# Minibinder replacements at the surface of a Geothrix DinB family protein

An isoleucine in a loop of the target, a DinB family protein from Geothrix, offers a greasy surface beside a helical patch of histidines and glutamates. A 73-residue helical minibinder starts out spanning both. All structures and outcomes here are computational predictions, so every effect on binding is computed, not measured in an experiment.

Target sequence: MSQPWTTLFSLNRQVLMARNLADVTQDQADQPPAPHVNSITWILTHLVENRRWLLETLLESGDRPAATGPRSLAQLDAAMDETQAALAEAFDGVVDWREPRTHPVIQVALPLEQIVGTFLMEEAYHLGQIGTARKLMGMPGAMKAPETAKV

Starting binder: DRERYRRLARRLVRFAERKAETVDDADRRQLRELIDEIKANPDGLDPEAYYSIYFFLEDLGFDASELREVFAQ

Modelled complex:
Amino acid sequence: MSQPWTTLFSLNRQVLMARNLADVTQDQADQPPAPHVNSITWILTHLVENRRWLLETLLESGDRPAATGPRSLAQLDAAMDETQAALAEAFDGVVDWREPRTHPVIQVALPLEQIVGTFLMEEAYHLGQIGTARKLMGMPGAMKAPETAKV
Amino acid sequence: DRERYRRLARRLVRFAERKAETVDDADRRQLRELIDEIKANPDGLDPEAYYSIYFFLEDLGFDASELREVFAQ
């Protein structure tokens, strides 16, 4: 059973994130690709934290997630899979998508569906930044590889 | 929770004023426009506007942990 939100977050994970991280080494991920531009590791850590904040909001646990310290690509990749599964379960449990809840980042009341939308939008935006980081490091663009590949 | 939103608005103005001292002219102009917009709404902004402000500030490159602390008070 697939919620529309589950589908959208799965596309982020399986298409945007997986393709943009292909062949990225830990050293590449840790290096800011340009002055004042966040590293891939920073972006992924930020996204893991965002997914955990969203989960807390969906589950109404009341606990703030612990700050995510530095992590390897392998740890971040595993955390994204864990949060993906947890998000799918949490979305299935929502009874009323219009129910106001406190947005965990900005601390204002918004309908739950709007809160989820802000996290989806921010995640997709940052995944685009990873694509830019790949290009700045001289790697192939993630979305161009399927055009030249024949199966 | 209107008083909470008014307090948040005041914290955002002080944050933006402080950062305006350290950024380039283009970013400073954008921060001044944000300050003017917040001050034009003395009773606070709609809740949805605060996410737009957060995302705008994050996109300017300010530290997300610092921004979240401003909002968390």
């Amino acid at each position: 059973m697939s919620q529309p939100w589950t589908t959208l977050f799965s596309l982020n994970r399986q298409v945007l994130m997986a393709r943009n991280l292909a062949d990225v080494t830990q050293d590449q991920a840790d290096q800011p690709p340009a002055p004042h531009v966040n590293s891939i590791t920073w972006i992924l850590t930020h996204l893991v934290e965002n997914r955990r904040w969203l989960l807390e909001t969906l589950l109404e646990s009341g606990d703030r997630p612990a700050a995510t310290g530095p992590r390897s690509l392998a740890q971040l990749d595993a955390a994204m899979d864990e949060t993906q599964a947890a998000l799918a379960e949490a979305f299935d449990g929502v009874v009323d998508w219009r129910e106001p809840r406190t947005h965990p980042v900005i601390q204002v009341a918004l309908p739950l569906e709007q809160i989820v939308g802000t996290f989806l939008m921010e995640e997709a935006y940052h995944l685009g930044q990873i694509g830019t980081a790949r290009k700045l490091m001289g790697m192939p663009g993630a979305m161009k590889a399927p055009e030249t590949a024949k199966v | 929770d209107r008083e909470r939103y008014r307090r948040l608005a005041r914290r955002l103005v002080r944050f933006a004023e402080r950062k305006a001292e350290t950024v380039d002219d283009a970013d400073r102009r954008q921060l001044r426009e944000l300050i003017d917009e917040i001050k034009a709404n003395p009773d606070g902004l709609d809740p949805e506007a605060y996410y737009s402000i957060y995302f705008f500030l994050e996109d300017l490159g300010f530290d997300a942990s610092e921004l979240r602390e401003v909002f968390a008070q």

Initially, binder Tyr51, Tyr54 and Phe71 surround that isoleucine, target Ile106, while binder Glu58 hydrogen-bonds to target His46 and His126. Each mutant is built from the running best and compared with it. All replacements are in the binder.

## Y50F/F71R

Y50F/F71R is expected to reduce affinity. Binder Tyr50, which grazes target Ile106 and Val108, loses its hydroxyl, and Phe71, which rests on target Ile106, becomes charged. Arginine may suit that nonpolar surface poorly, but the mutant has no reliable pose in which to check. The starting design remains the running best.

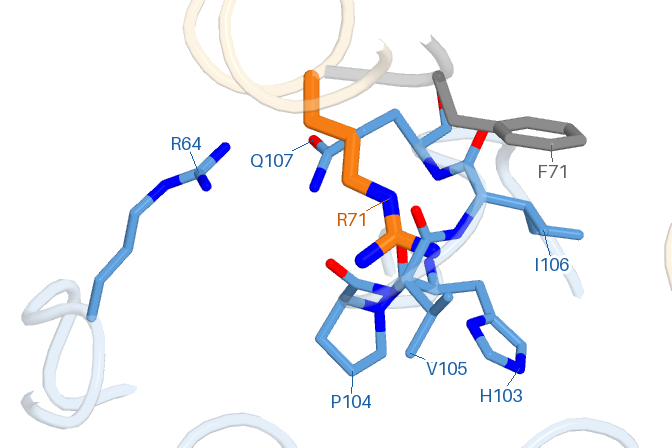
F71R, overlaid on the earlier pose near target Val105, Ile106 and Gln107, with the old side chain gray, the new one orange and target residues blue. Here and below, any dashes link polar atoms that lie close in one sampled model; the text goes by what most predictions agree on, which may be fewer bonds.

## E48D/Y51F/F71V

The predicted effect of E48D/Y51F/F71V is negative. In the running best, binder Glu48 lies against target Leu110, and Tyr51 hydrogen-bonds to target Glu122 and the Thr118 backbone. Phenylalanine cannot make those side-chain bonds, and aspartate and valine both shorten the binder's reach. With the pose uncertain, the cause stays open.

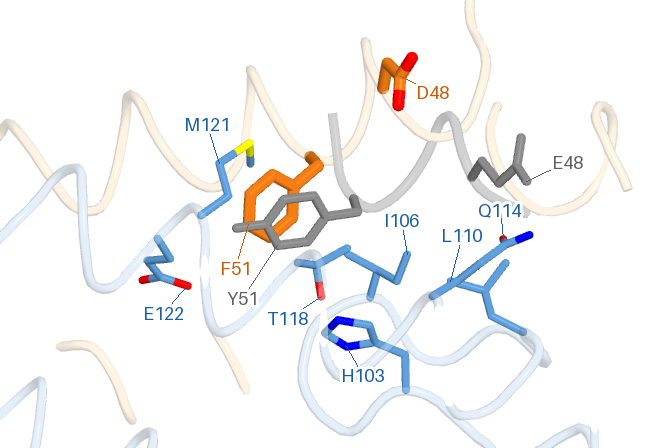
Y51F and E48D near target Ile106, Leu110, Thr118 and Glu122.

## Y51L/E58Y

Y51L/E58Y is also expected to lower affinity, and its placement is unresolved. It removes the hydroxyl of binder Tyr51 and the Glu58 carboxylate that engages the target histidines. Losing polar anchors is a plausible cause.

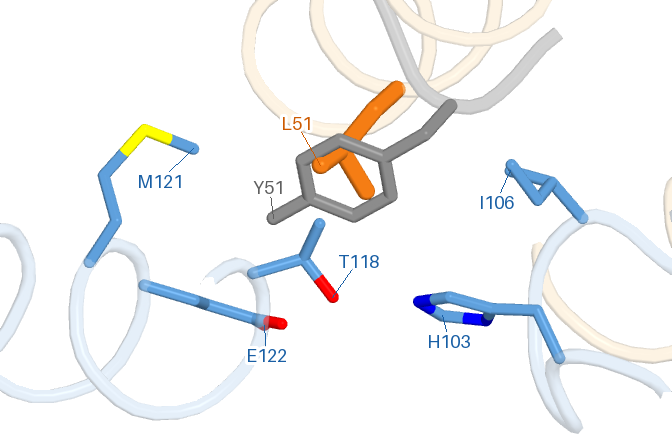
Y51L near target Ile106, Thr118, Met121 and Glu122.

## L12F/E48F

For L12F/E48F, the predicted effect is negative. Binder Leu12 has no lasting target contact, whereas Glu48 touches target Leu110. A ring might seem a good partner for leucine, but no dependable complex emerges, and added bulk at either position could be responsible.

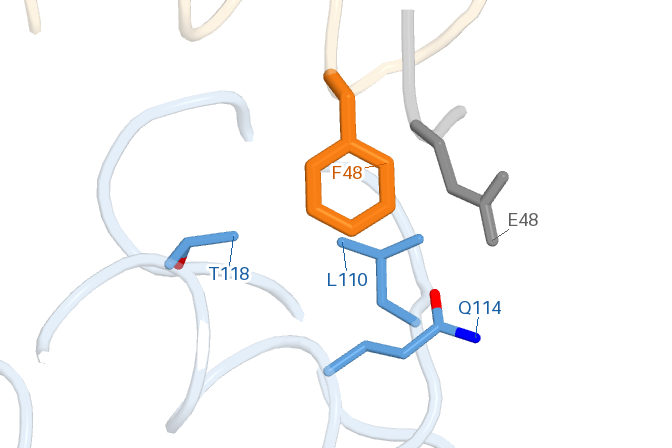
E48F near target Leu110, Gln114 and Thr118.

## L8N/A72R

L8N/A72R is expected to reduce affinity. Binder Leu8 only brushes target Ile106 and Val108, and Ala72 only brushes target Arg64 and Gln107. Asparagine tends to destabilize helices, and the new arginine could repel target Arg64, though the uncertain pose confirms neither idea.

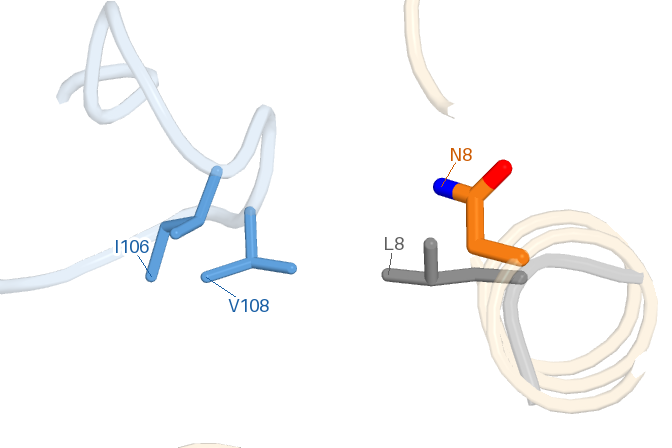
L8N, overlaid on the earlier pose beside target Ile106 and Val108.

## E48M/F71L

E48M/F71L has a negative predicted effect. Both new side chains are hydrophobic and could in principle keep the binder's contacts with target Leu110 and Ile106. The mutant nevertheless fails to settle into a clear pose, so contacts offer no explanation.

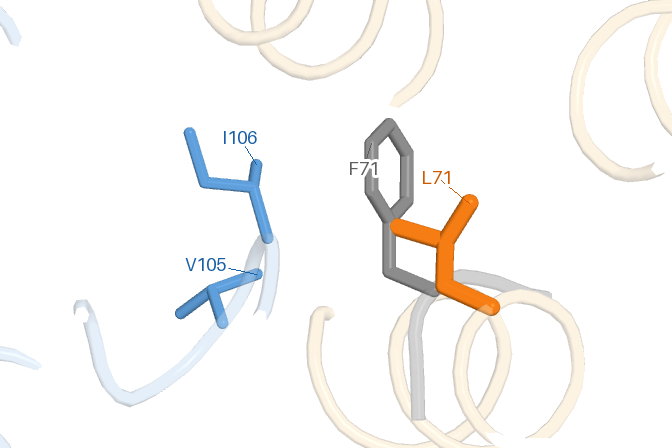
F71L beside target Val105 and Ile106.

## R68M/F71L

Affinity is expected to fall with R68M/F71L. Binder Arg68 hydrogen-bonds to target Asn50 and leans on Val105, and methionine gives up that polar head. No trustworthy pose results. F71L again has a companion, so its own effect is unknown.

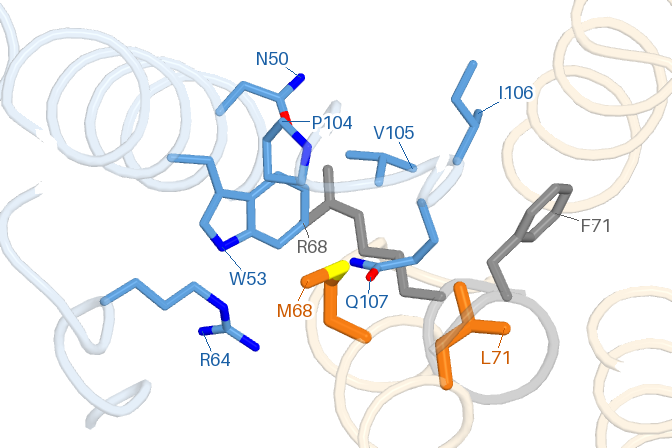
R68M and F71L near target Asn50, Trp53, Val105 and Ile106.

## F15Y/Y50M/Y54Q

F15Y/Y50M/Y54Q is expected to enhance affinity greatly, and becomes the running best. On helix 3, binder Met50 packs against target Ile106 and Val108, which the tyrosine only skimmed. Binder Gln54 keeps its predecessor's contact with target Val105, leaves Ile106 and adds a hydrogen bond to Glu122. Binder position 15 stays off the interface.

The binder also shifts. Its Asp24 and Asp27 now hydrogen-bond to target His36, and its Glu58 backbone to target Asn38. Binder Tyr5 and Glu48 leave target Val108 and Leu110, and binder Tyr51 releases the target Thr118 backbone. Flexible packing and a polar partner for target Glu122 plausibly help, but the credit belongs to the whole set.

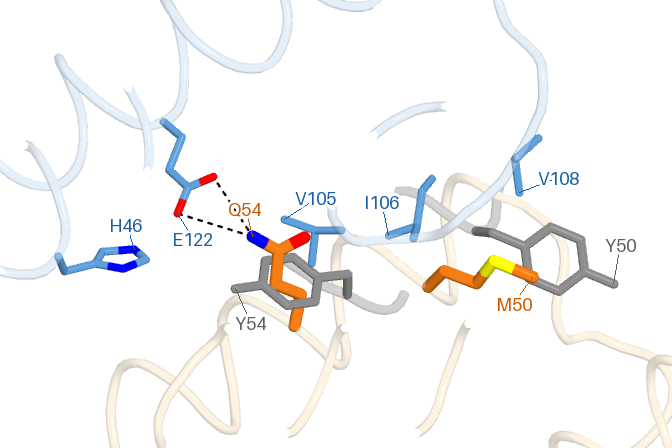
Y54Q and Y50M near target Val105, Ile106, Val108 and Glu122.

## D24A/G61L

The predicted effect of D24A/G61L is strongly negative. Both positions lie in binder loops: Asp24 bonds to target His36, and the Gly61 backbone to target Trp42. Both bonds vanish, the pose moves, and binder Asp27 also lets go of target His36. New contacts from binder Pro47 and Tyr51 apparently do not compensate.

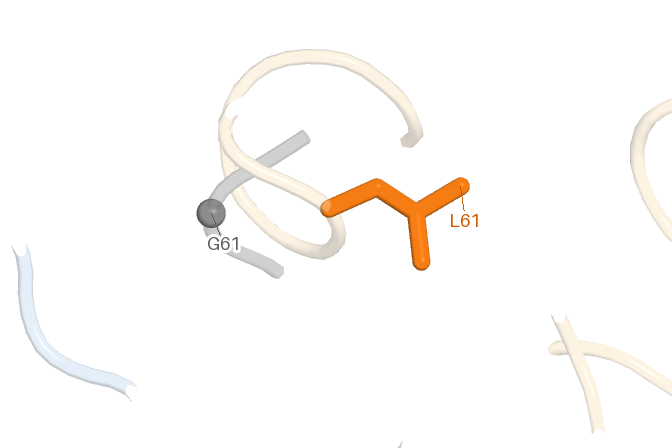
G61L, with the old binder overlaid on the new pose and no target residue near enough to draw.

## F55E/E58G

F55E/E58G is expected to reduce affinity sharply, and leaves no credible pose. Binder Phe55 covers target Met121 and Glu122, so glutamate there would trade nonpolar packing for likely repulsion. Glycine at binder position 58 removes the side chain that bonds to the target histidines and may loosen helix 3.

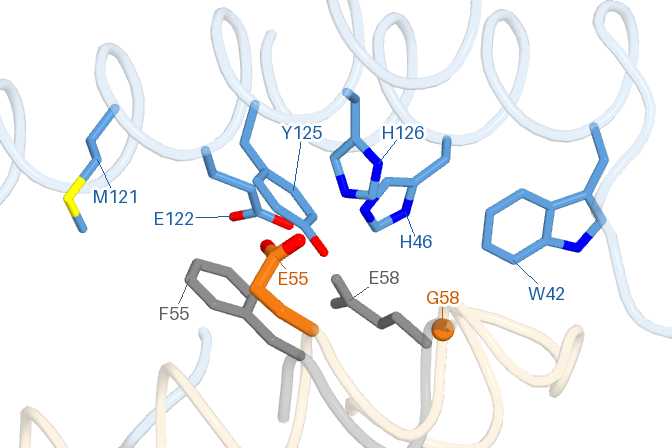
E58G and F55E near target His46, Met121, Glu122 and His126.

## Y51L/G61P

Y51L/G61P has a large negative predicted effect. Binder Leu51 retains target Ile106 and Thr118 but misses His103. Binder Pro61 touches target His36 in place of glycine's backbone bond to Trp42. The pose shifts, and despite some fresh packing, the binder's aspartates lose target His36 and its Met50 loses target Val108. Proline may constrain a loop that needs glycine's freedom.

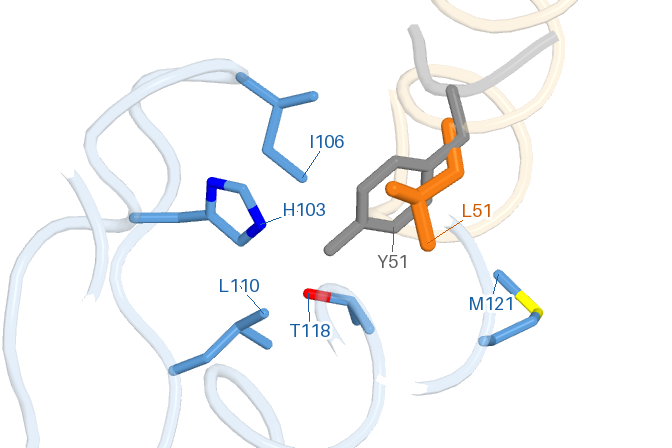
Y51L near target His103, Ile106 and Thr118.

## Q54T/L67A

A steep drop in affinity is expected for Q54T/L67A, whose pose is unclear. Threonine is probably too short to reproduce the bond from binder Gln54 to target Glu122. Binder Leu67 makes only glancing contact with target Val105, though it might also support the binder's fold.

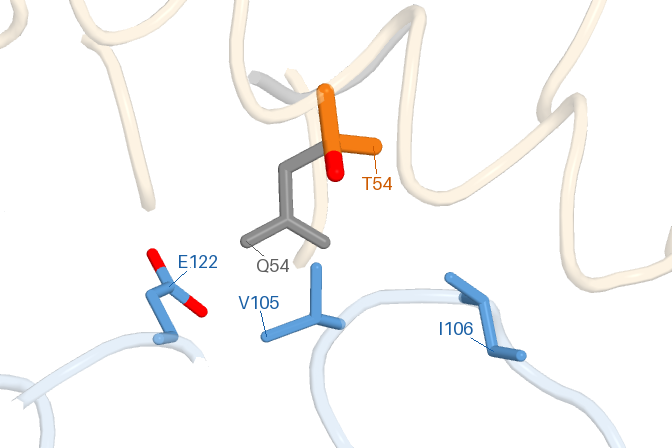
Q54T near target Val105, Ile106 and Glu122.

## Q54M/D59E

The predicted effect of Q54M/D59E is markedly negative. Binder Glu59 preserves the aspartate's bonds to target Tyr125 and Gln129. Binder Met54 packs against target Val105 and Ile106 but cannot keep the bond to Glu122, and helix 4 loses contacts with target Trp53 and Gln107. Together with the threonine mutant, this suggests that position 54 needs glutamine's combination of reach and polarity, though neither replacement is tested alone.

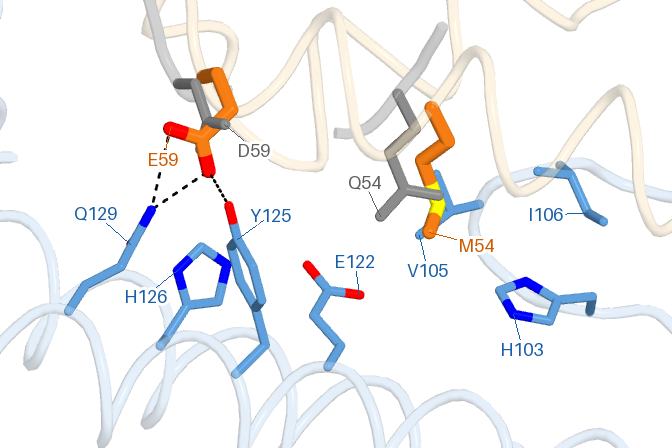
D59E and Q54M near target Val105, Glu122, Tyr125 and Gln129.

## Y51L/G61M/F62W

Y51L/G61M/F62W is expected to reduce affinity substantially. Binder Leu51 again misses target His103. Binder Met61 and Trp62 merely skirt target Asn38 and Trp42, and the glycine's backbone bond disappears. Binder Pro47 gains packing, but the aspartates release target His36, as in the other Gly61 mutants. That recurring loss suggests the loop helps seat this side of the binder.

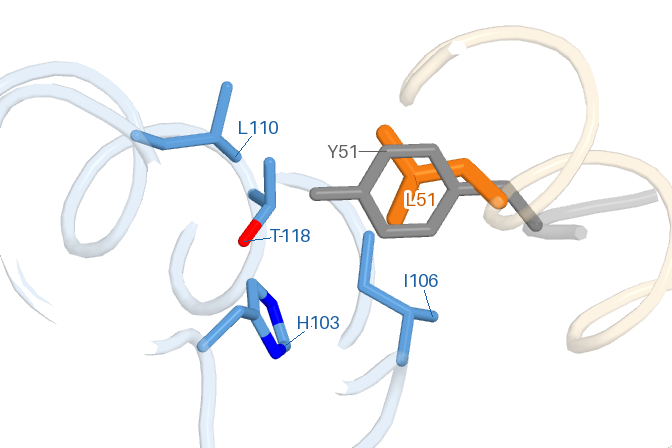
Y51L beside target His103, Ile106, Leu110 and Thr118.

## R29A/F71L

R29A/F71L is expected to enhance affinity, and takes over as the running best. Binder position 29 makes no steady target contact before or after. Binder Leu71 keeps target Ile106 and Gln107 while giving up Val105. Elsewhere, binder Tyr5 reaches target Val108 as Met50 leaves it, binder Pro47 meets target Leu110, and binder Tyr51 bonds to target Thr118.

A smaller residue may let the helices settle differently. F71L also appears in two unfavorable mutants of the starting design, however, so any benefit could depend on context or come from R29A.

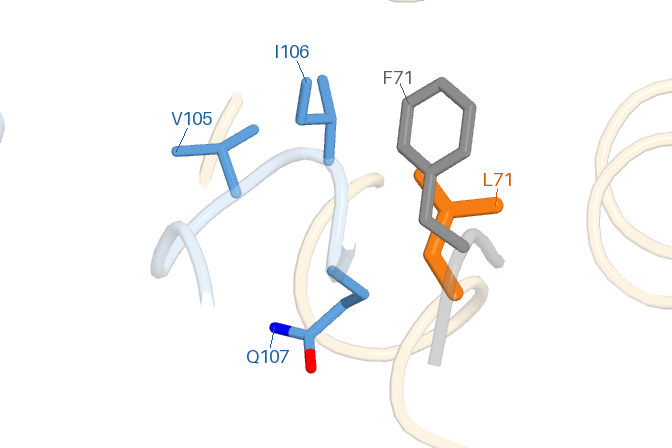
F71L near target Val105, Ile106 and Gln107.

## D24G/M50R

D24G/M50R has a negative predicted effect. Binder Arg50 bonds to the backbone of target Ile106 and Gln107 and packs against Ile106 and Val108, a richer set than methionine makes. But binder Gly24 loses target His36, and binder Tyr5, Pro47 and Gln54 each lose packing. These losses seem to outweigh the local gain.

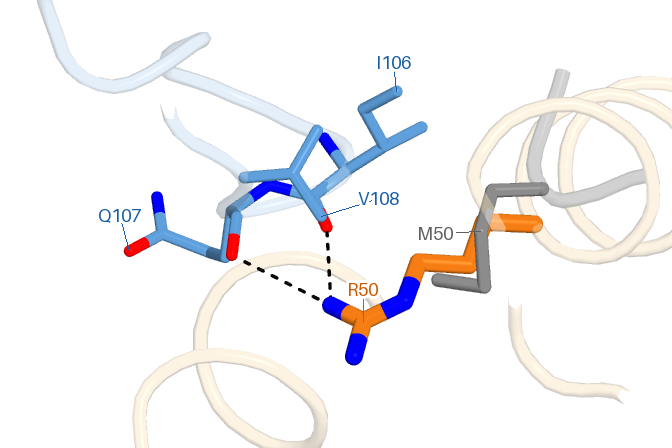
M50R near target Ile106, Gln107 and Val108.

## L12M/Y51I

Predicted affinity is essentially unchanged with L12M/Y51I, and the running best stays. Binder position 12 remains away from the target. Binder Ile51 packs against target Ile106 and Thr118 without tyrosine's hydrogen bond or His103 contact. Binder Phe55 gains target Tyr125, while binder Asp27 and Gln54 each lose a contact. An aromatic ring at position 51 appears dispensable in this background.

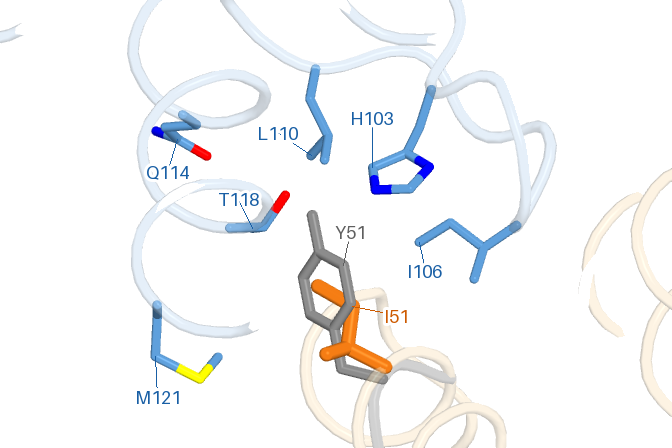
Y51I near target His103, Ile106 and Thr118.

## L8K/Y51I

The predicted effect of L8K/Y51I is positive, making it the new running best. Where leucine only grazed the target, binder Lys8 lies along target Val108 and bonds to the Gln107 backbone. Lysine suits such a strand, with a nonpolar stem and a hydrogen-bond donor at its tip.

Binder Ile51 lacks tyrosine's hydrogen bond but touches target His103, Ile106 and Thr118. Binder Met50, Phe55 and Leu67 gain packing, while Gln54 loses target Ile106. Comparison with L12M/Y51I points toward Lys8 as the source of the gain, without isolating it.

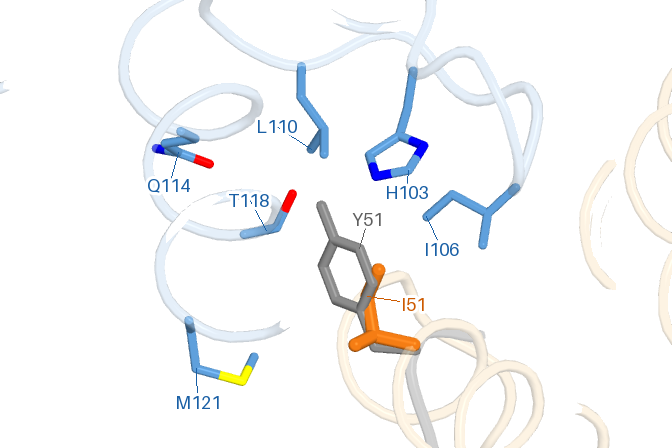
Y51I among target His103, Ile106, Leu110 and Thr118.

## E58S/L67W

E58S/L67W is expected to reduce affinity. Binder Ser58 keeps the backbone bond to target Asn38 but loses the bonds to His46 and His126 and the packing on Trp42 and His46. Binder Trp67 touches target Val105, as leucine does. Despite some gains elsewhere, binder Tyr5, Lys8 and Met50 all leave target Val108. Relieving the like-charge contact with target Glu122 apparently does not offset these losses.

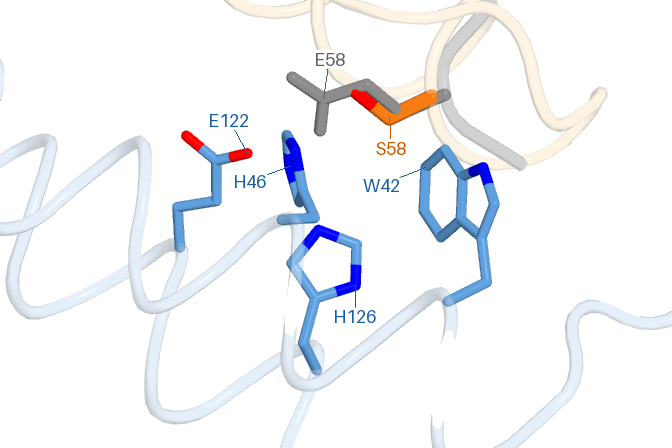
E58S near target Trp42, His46, Glu122 and His126.

## What the predictions favor

The overall best is the L8K/Y51I mutant, which carries L8K/F15Y/R29A/Y50M/Y51I/Y54Q/F71L relative to the start. Its interface is modelled with confidence, and its predicted affinity is much higher.

Final binder: DRERYRRKARRLVRYAERKAETVDDADRAQLRELIDEIKANPDGLDPEAMISIQFFLEDLGFDASELREVLAQ

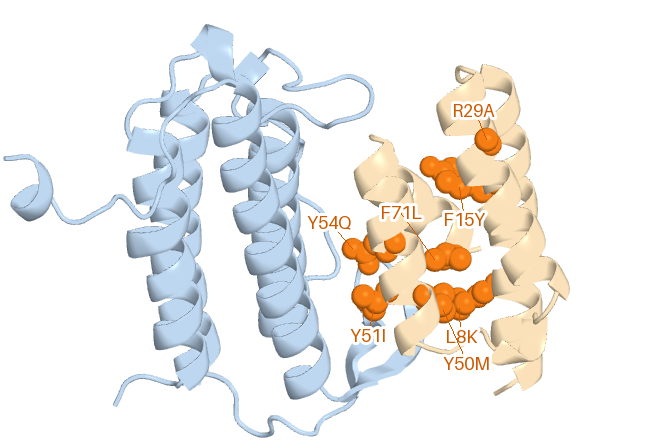
The final complex, with the target pale blue, the binder pale orange and side chains that differ from the start as orange spheres.

The predictions favor nonpolar cover for the target stretch from His103 to Leu110, supplied by binder Tyr5, Pro47, Met50, Ile51, Leu67 and Leu71. Binder Lys8 and Arg68 add long donors that reach the target backbone at Gln107 and Pro104. Helix 4 also rests on target Trp53.

The rest of the site favors matched polar partners. Binder Gln54 bonds to target Glu122, binder Glu58 to target His46 and His126, binder Asp59 to target Tyr125 and Gln129, and binder Asp24 and Asp27 to target His36. Among them, binder Phe55 provides an aromatic face for target Met121 and Tyr125.

Because the replacements come in groups, the cautions are inferences. The predictions argue against removing the binder's carboxylates at positions 24 and 58, shortening Gln54 or making it nonpolar, putting an acid at position 55, and replacing the loop residue Gly61.